A protein that binds the side of a helical domain must cover exposed hydrocarbon while also accommodating the charged and polar groups scattered through it. The site on the FCD domain-containing protein from Paludibacterium denitrificans posed this problem, with aliphatic and aromatic side chains lying among carboxylates, amides and an arginine-bearing loop. Its partner here was an 86-residue helical minibinder. All structures were computed, and each effect on binding was judged from a model's assessment of the predicted interface, without any measurement.

The target sequence was: MPYPAKTGLQNNWGSAVPWCAKPSNRWRPCIFCNWPMAKRARVAPFDGAIINQMLTHALRTAQLNAPQLWDARQALEYRIVELAALRRTAQDVAELQGLVEAMQLAVNDPATMTELDIRFHTTLARISGNPLFPALITALA

The starting binder sequence was: MKKFSAKQILLKQIQKERLKGAWHALQILKKKDLKKVKESSKVVDEKIDELKKVMKDKNLSDEEKFEKVLELVDELDEKIEEILKQ

The predicted pose of the binder on its target:
Amino acid sequence: MPYPAKTGLQNNWGSAVPWCAKPSNRWRPCIFCNWPMAKRARVAPFDGAIINQMLTHALRTAQLNAPQLWDARQALEYRIVELAALRRTAQDVAELQGLVEAMQLAVNDPATMTELDIRFHTTLARISGNPLFPALITALA
Amino acid sequence: MKKFSAKQILLKQIQKERLKGAWHALQILKKKDLKKVKESSKVVDEKIDELKKVMKDKNLSDEEKFEKVLELVDELDEKIEEILKQ
Repeated sequence: MPYPAKTGLQNNWGSAVPWCAKPSNRWRPCIFCNWPMAKRARVAPFDGAIINQMLTHALRTAQLNAPQLWDARQALEYRIVELAALRRTAQDVAELQGLVEAMQLAVNDPATMTELDIRFHTTLARISGNPLFPALITALA
Repeated sequence: MKKFSAKQILLKQIQKERLKGAWHALQILKKKDLKKVKESSKVVDEKIDELKKVMKDKNLSDEEKFEKVLELVDELDEKIEEILKQ
């Protein structure tokens, strides 16, 4: 299982992205309207497919390698579990319990296990309350 | 023949690890025990360092590396389960 030790410092993200938050108002969608930001932009669907394409390109061009992605996924998953433990409801626990039980029955069926594993981790990420995490988990799958 | 056997063992191990990982996360959520998340993270970091050493060891064949990886993963799972059992 791929657990590389550390991420290096990366300056590919964030230093130029404006954040628009105001008290008692909804977020202005300057970061969510377009990635990258453009003056006249169609609102893109917020999902992991766009992120996956960026990561695949970086892997193809050797700007990232698999251990670096695995290290990032590990850090992400620990934060997701931490937040989910604080925010879960009894219904959330029951849903995850059902997924684990389904995984136990599918241990000899790799295709079904892959589907269930994705559902488990996506569900866990949703429970965390930060919609970026389900997108990142999908992108890293 | 050995290629098919080793591939089947790897696929089984992958499914086993997916199930164990999901089960471990579920236990943490049931107990709301955030200290165990941090303890588990430290054990994982230690095992990752051991895995990196095995993968870089020029004196090990690919088969020996594979067997060492399986041993280290089993040890990691046991330590995490021990932490969660507290």

In the starting model, the binder's first helix ran from target Pro110 and Thr114, across Met103 and Phe120, to the loop at target Arg88. Its second helix lay against target Gln74, Tyr78, Glu82 and Leu86. Each mutant was made from, and compared with, the working design, meaning the best obtained up to that point.

The first mutant combined L19I, L26P and I28R, and was expected to reduce affinity. All three positions lay in the first helix, where Leu19 had rested on target Met103 and Gln104, Leu26 on target Leu96, Gln97 and Val100, and Ile28 on target Val81. The mutant could not be placed reliably. Proline interrupts helical hydrogen bonding and arginine brings charge to a nonpolar contact, but no single replacement could be blamed.

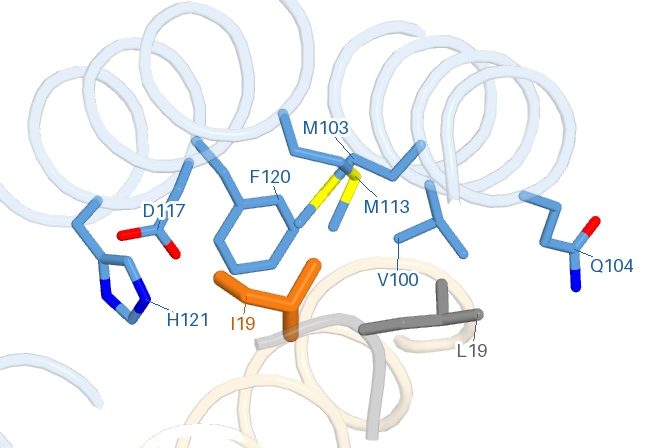
L19I is overlaid on the earlier pose near target Met103, Gln104 and Phe120, with the old side chain gray, the new one orange and target residues blue. Throughout, dashed lines are the polar contacts of just the one model drawn; the text follows the consensus of the predictions, so the two can differ.

L29Y was also expected to reduce affinity. Binder Leu29 had nestled among target Ala84, Ala85, Arg88 and Leu124, with a backbone hydrogen bond to Arg88. Tyrosine left the binding mode uncertain, perhaps because its rigid ring and hydroxyl exceeded the space available. The starting design was retained.

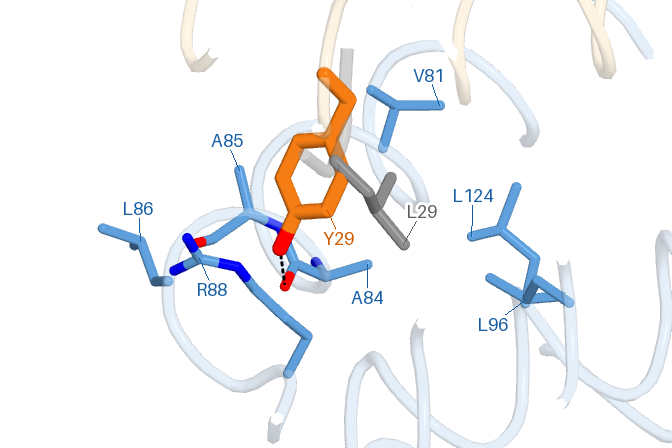
L29Y is shown with target Ala84, Ala85, Arg88 and Leu124.

K32R, in the loop following the binder's first helix, was expected to enhance affinity. The lysine had leaned against target Arg88 despite their like charges. Arginine kept that contact and added hydrogen bonds to the target backbone at Ala85 and Arg88. A guanidinium group can donate to several carbonyls at once, which plausibly outweighed the repulsion. This mutant became the working design.

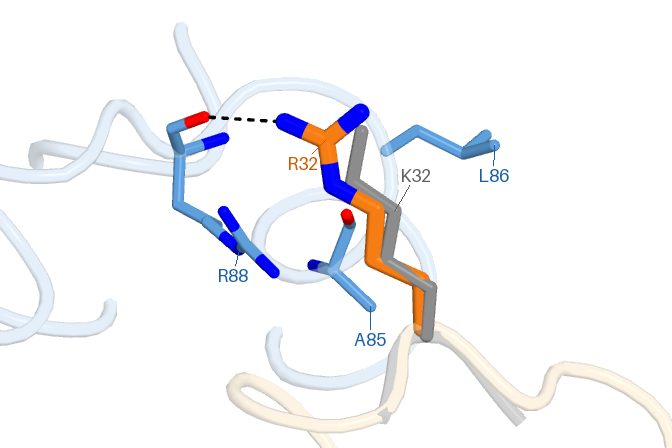
K32R is shown beside target Ala85, Leu86 and Arg88.

A large reduction in affinity was expected from L29R. The leucine's packing against target Ala84, Ala85 and Leu124 gave way to a complex with no dependable geometry. Like tyrosine, arginine is longer and more polar than leucine, and here it would also have carried a positive charge into a mostly nonpolar recess beside target Arg88.

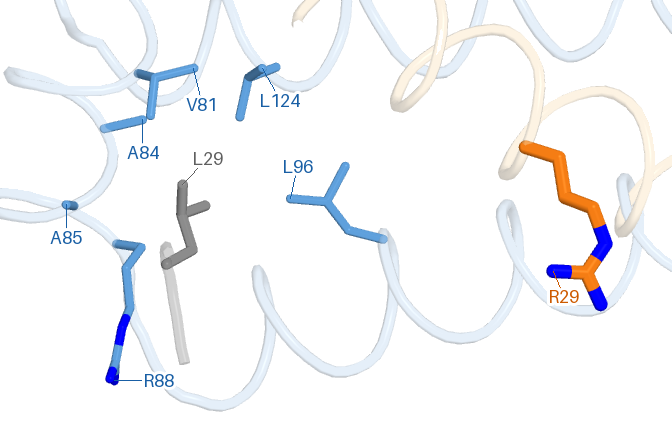
L29R is superimposed on the earlier pose among target Ala84, Ala85, Arg88 and Leu124.

L29Y was then made in the design carrying Arg32, where it was expected to reduce affinity sharply. Again no credible arrangement replaced the leucine's fit against target Ala84 and Leu124. The added loop hydrogen bonds apparently could not compensate for an oversized side chain at binder position 29.

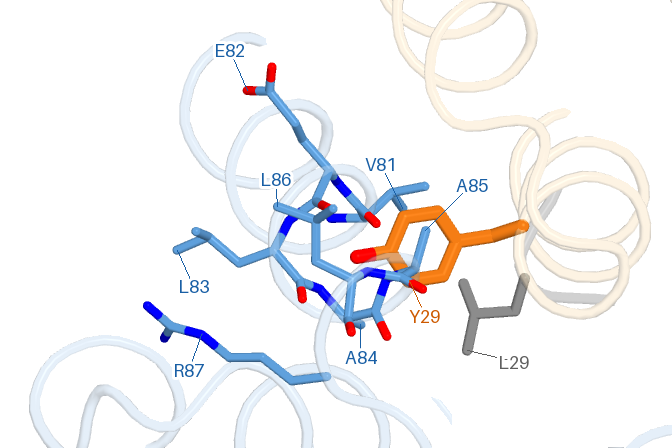
L29Y is laid onto the earlier pose near target Val81, Ala84, Ala85 and Leu86.

Together, L26E and S40L were expected to reduce affinity greatly. Binder Leu26 had covered target Leu96 and Val100, whereas Ser40, in the second helix, had only grazed target Tyr78. The mutant's position on the target was unresolved. The cost of stripping water from a carboxylate on a hydrophobic patch offered a likely explanation, although the two replacements were not separated.

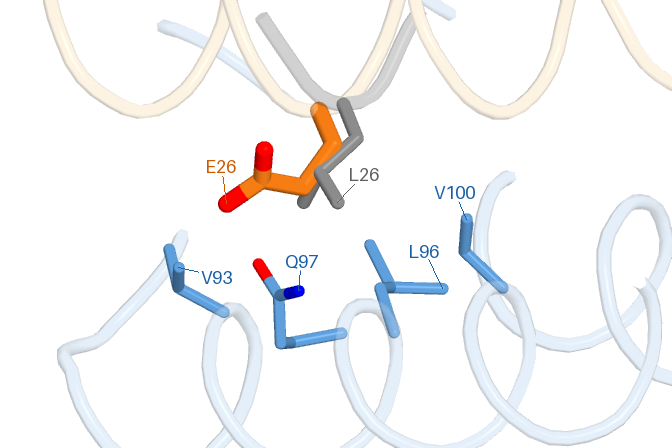
L26E is placed on the earlier pose facing target Val93, Leu96, Gln97 and Val100.

With R32H, affinity was expected to fall. Binder Arg32 had reached the target backbone at Ala85 and Arg88, and the histidine mutant settled into no trustworthy pose. Imidazole is shorter and offers fewer donors, so it probably could not make the same bridge. Arg32 stayed in the working design.

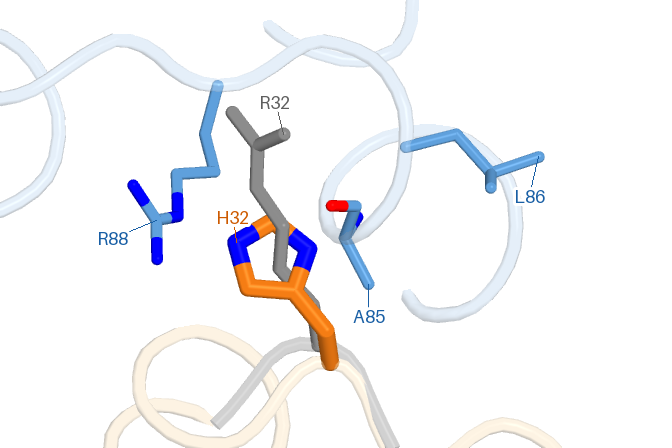
R32H is shown next to target Ala85, Leu86 and Arg88.

The replacement A25E was expected to reduce affinity severely. The methyl group of binder Ala25 had sat against target Phe120, and with glutamate the complex was poorly defined. A close approach to an aromatic ring presumably left neither room for a longer chain nor a partner for its charge.

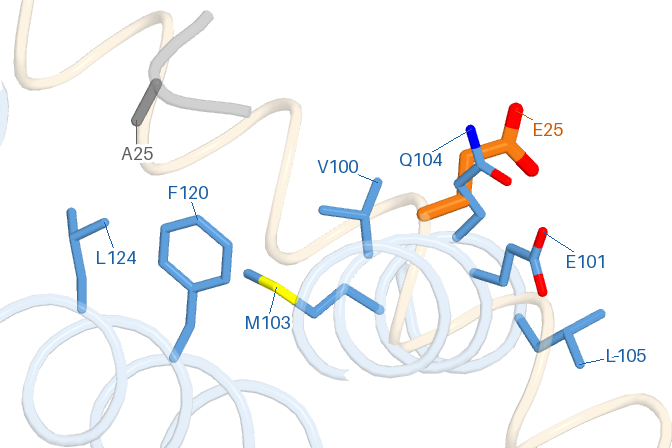
A25E is overlaid on the earlier pose near target Val100, Phe120 and Leu124.

For A22V, the expectation was reduced affinity. Binder Ala22, one turn from Ala25, had touched target Met103 and Phe120. Valine preserved the nonpolar character but yielded no reliable placement. Its branched side chain may have held the helix away from the target, and valine is also less favorable in helices than alanine.

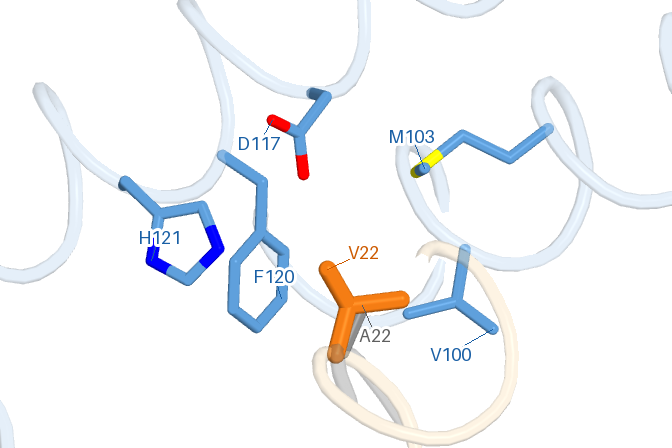
A22V is shown with target Val100, Met103 and Phe120.

The double mutant S40I and S41A was expected to enhance affinity greatly. Both binder serines had been near target Tyr78, with Ser41 lying against it. Afterwards Ala41 still met the tyrosine, while Ile40 had no consistent target partner. The binder shifted, and its Gln15 gained contact with target Val107. Alanine may have suited the ring better, or removing two serines may have steadied the helix, but the contacts did not account for so large a change. Both replacements entered the working design.

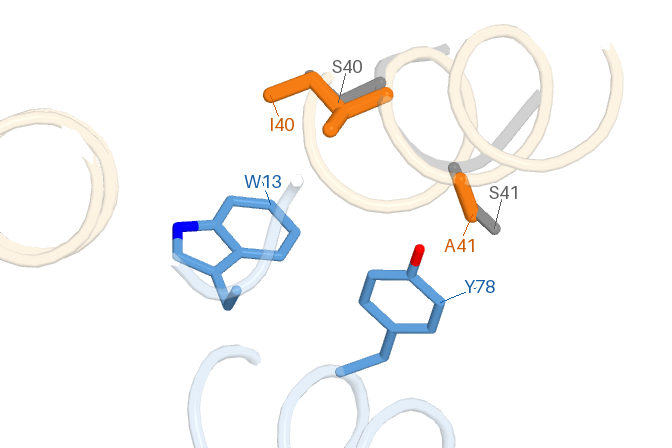
S41A and S40I are shown near target Trp13 and Tyr78, with the old binder laid onto the new pose.

L34A was expected to enhance affinity as well. Binder Leu34, early in the second helix, had lain against target Glu82 and Leu86, and alanine kept both partners. The binder moved again, bringing its Val37 onto target Val81 while its Arg18 lost touch with target Met113. The smaller side chain may have let the second helix settle more snugly. Ala34 was carried forward.

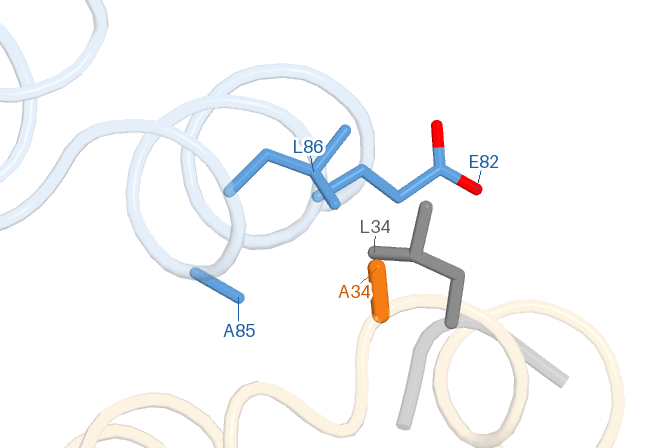
L34A is shown beside target Glu82, Ala85 and Leu86.

Pairing V37W with D62A was expected to reduce affinity substantially. Binder Val37 had fitted among target Tyr78, Val81 and Glu82, whereas Asp62, in the third helix, made no lasting target contact. No convincing complex emerged. Crowding by the indole was the more obvious suspect, although an effect of D62A on the binder's fold could not be excluded.

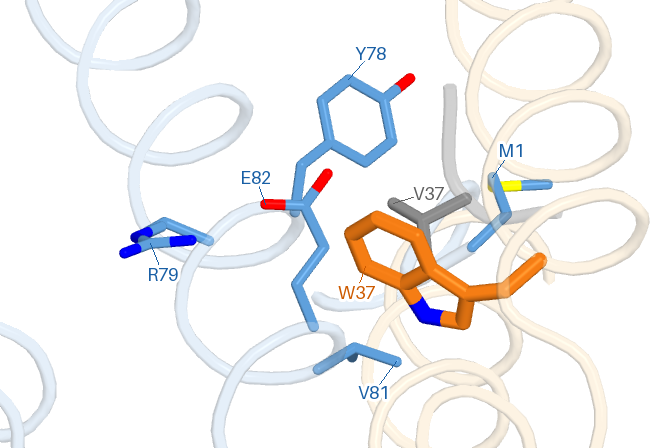
V37W is superimposed on the earlier pose near target Tyr78, Val81 and Glu82.

R18K was expected to leave affinity essentially unchanged. Binder Arg18, in the first helix, had packed against target Thr114 and Asp117, forming a hydrogen bond with the former and a salt bridge with the latter. Lysine kept the hydrogen bond and still lay against Asp117, but lost the salt bridge, which therefore seemed dispensable. The working design kept its arginine.

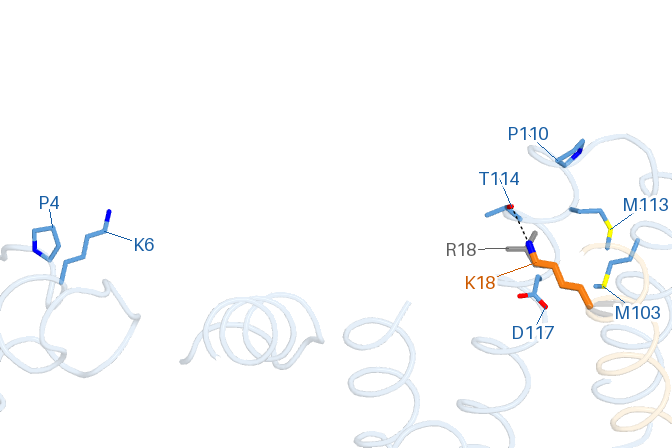
R18K is shown with target Met113, Thr114 and Asp117.

A steep reduction in affinity was the expected result of I28F. Binder Ile28 had made a compact aliphatic contact with target Val81, and phenylalanine left the docking in doubt. Since the ring is also hydrophobic, its size and shape were the likelier difficulty, consistent with the earlier mutant that included a long arginine here.

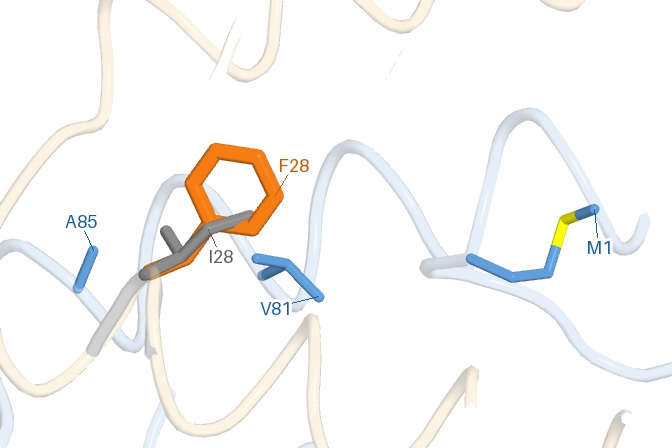
I28F is shown near target Val81 and Ala85.

The combination of R18K, I48Q and L76K was expected to enhance affinity. Binder Lys18 behaved as before toward target Thr114 and Asp117. In the second helix, Ile48 had only brushed target Gln74, whereas Gln48 formed a hydrogen bond with it, as paired amides readily do. Position 76, in the binder's third helix, stayed clear of the target. Because R18K alone had been neutral, the new hydrogen bond was an attractive explanation, but L76K or the combination might have contributed. All three replacements joined the working design.

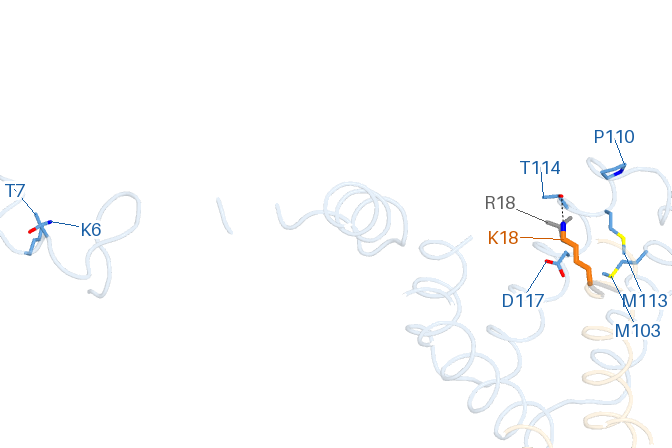
R18K is shown among target Pro110, Met113, Thr114 and Asp117.

V37N was expected to reduce affinity markedly. Binder Val37 had packed against target Tyr78, Val81 and Glu82, and the asparagine mutant had no well-defined pose. Asparagine is similar in size but polar, and a poor helix former. Taken with the tryptophan-containing mutant, this suggested a need for a side chain both compact and nonpolar.

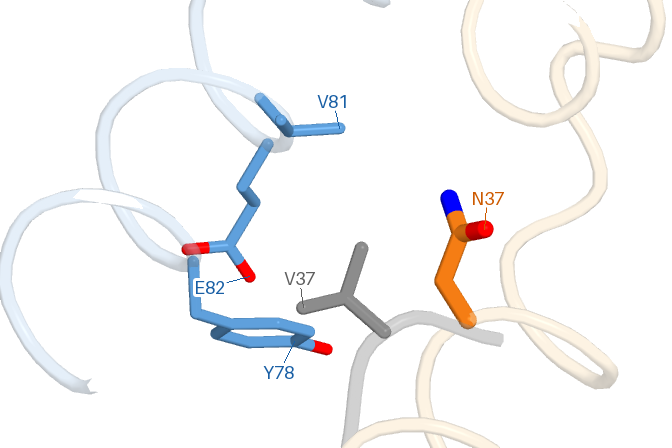
V37N is laid onto the earlier pose beside target Tyr78, Val81 and Glu82.

For F4E, L10A and L51E together, no appreciable change in affinity was expected. Binder positions 4 and 10, in the first helix, and 51, in the second, had no persistent target contacts before or after. Their distance from the interface probably explained the tolerance of added charge, and the replacements were not kept.

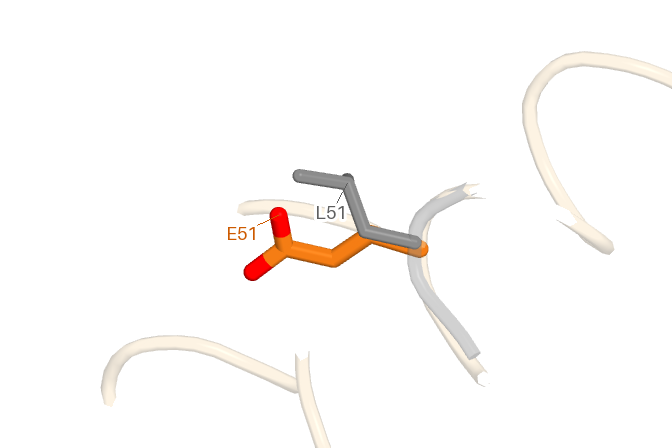
L51E is shown with no target residue near enough to be drawn.

The best design overall thus carried R18K, K32R, L34A, S40I, S41A, I48Q and L76K. Its interface was predicted with confidence, and it was expected to have much higher affinity than the starting binder.

Its sequence was: MKKFSAKQILLKQIQKEKLKGAWHALQILKKRDAKKVKEIAKVVDEKQDELKKVMKDKNLSDEEKFEKVLELVDEKDEKIEEILKQ

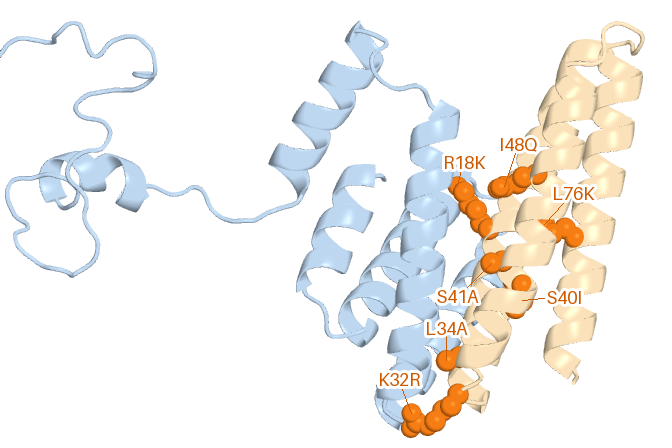
The whole final complex is shown with the target pale blue, the binder pale orange and the side chains that differ from the start as orange spheres.

The predictions favored a closely fitted, nonpolar core. On the binder's first helix, this meant alanines at 22 and 25 against target Phe120, Leu29 beside target Ala84 and Leu124, and Ile28 on target Val81. Leu19 and Leu26 covered target Met103 and Val100 respectively, although neither was tested alone. On the second helix, the preference was for Ala34 against target Glu82 and Leu86, Val37 against target Tyr78 and Val81, and Ala41, introduced together with Ile40, against Tyr78.

Polar groups were favored at the margins, with binder Arg32 reaching the target backbone around Ala85 and Arg88, arginine or lysine at 18 meeting target Thr114, and probably Gln48 pairing with target Gln74. The predictions argued against added bulk at binder positions 22, 25, 28, 29 and 37, against charged or polar side chains in that core, and against shortening Arg32 to histidine.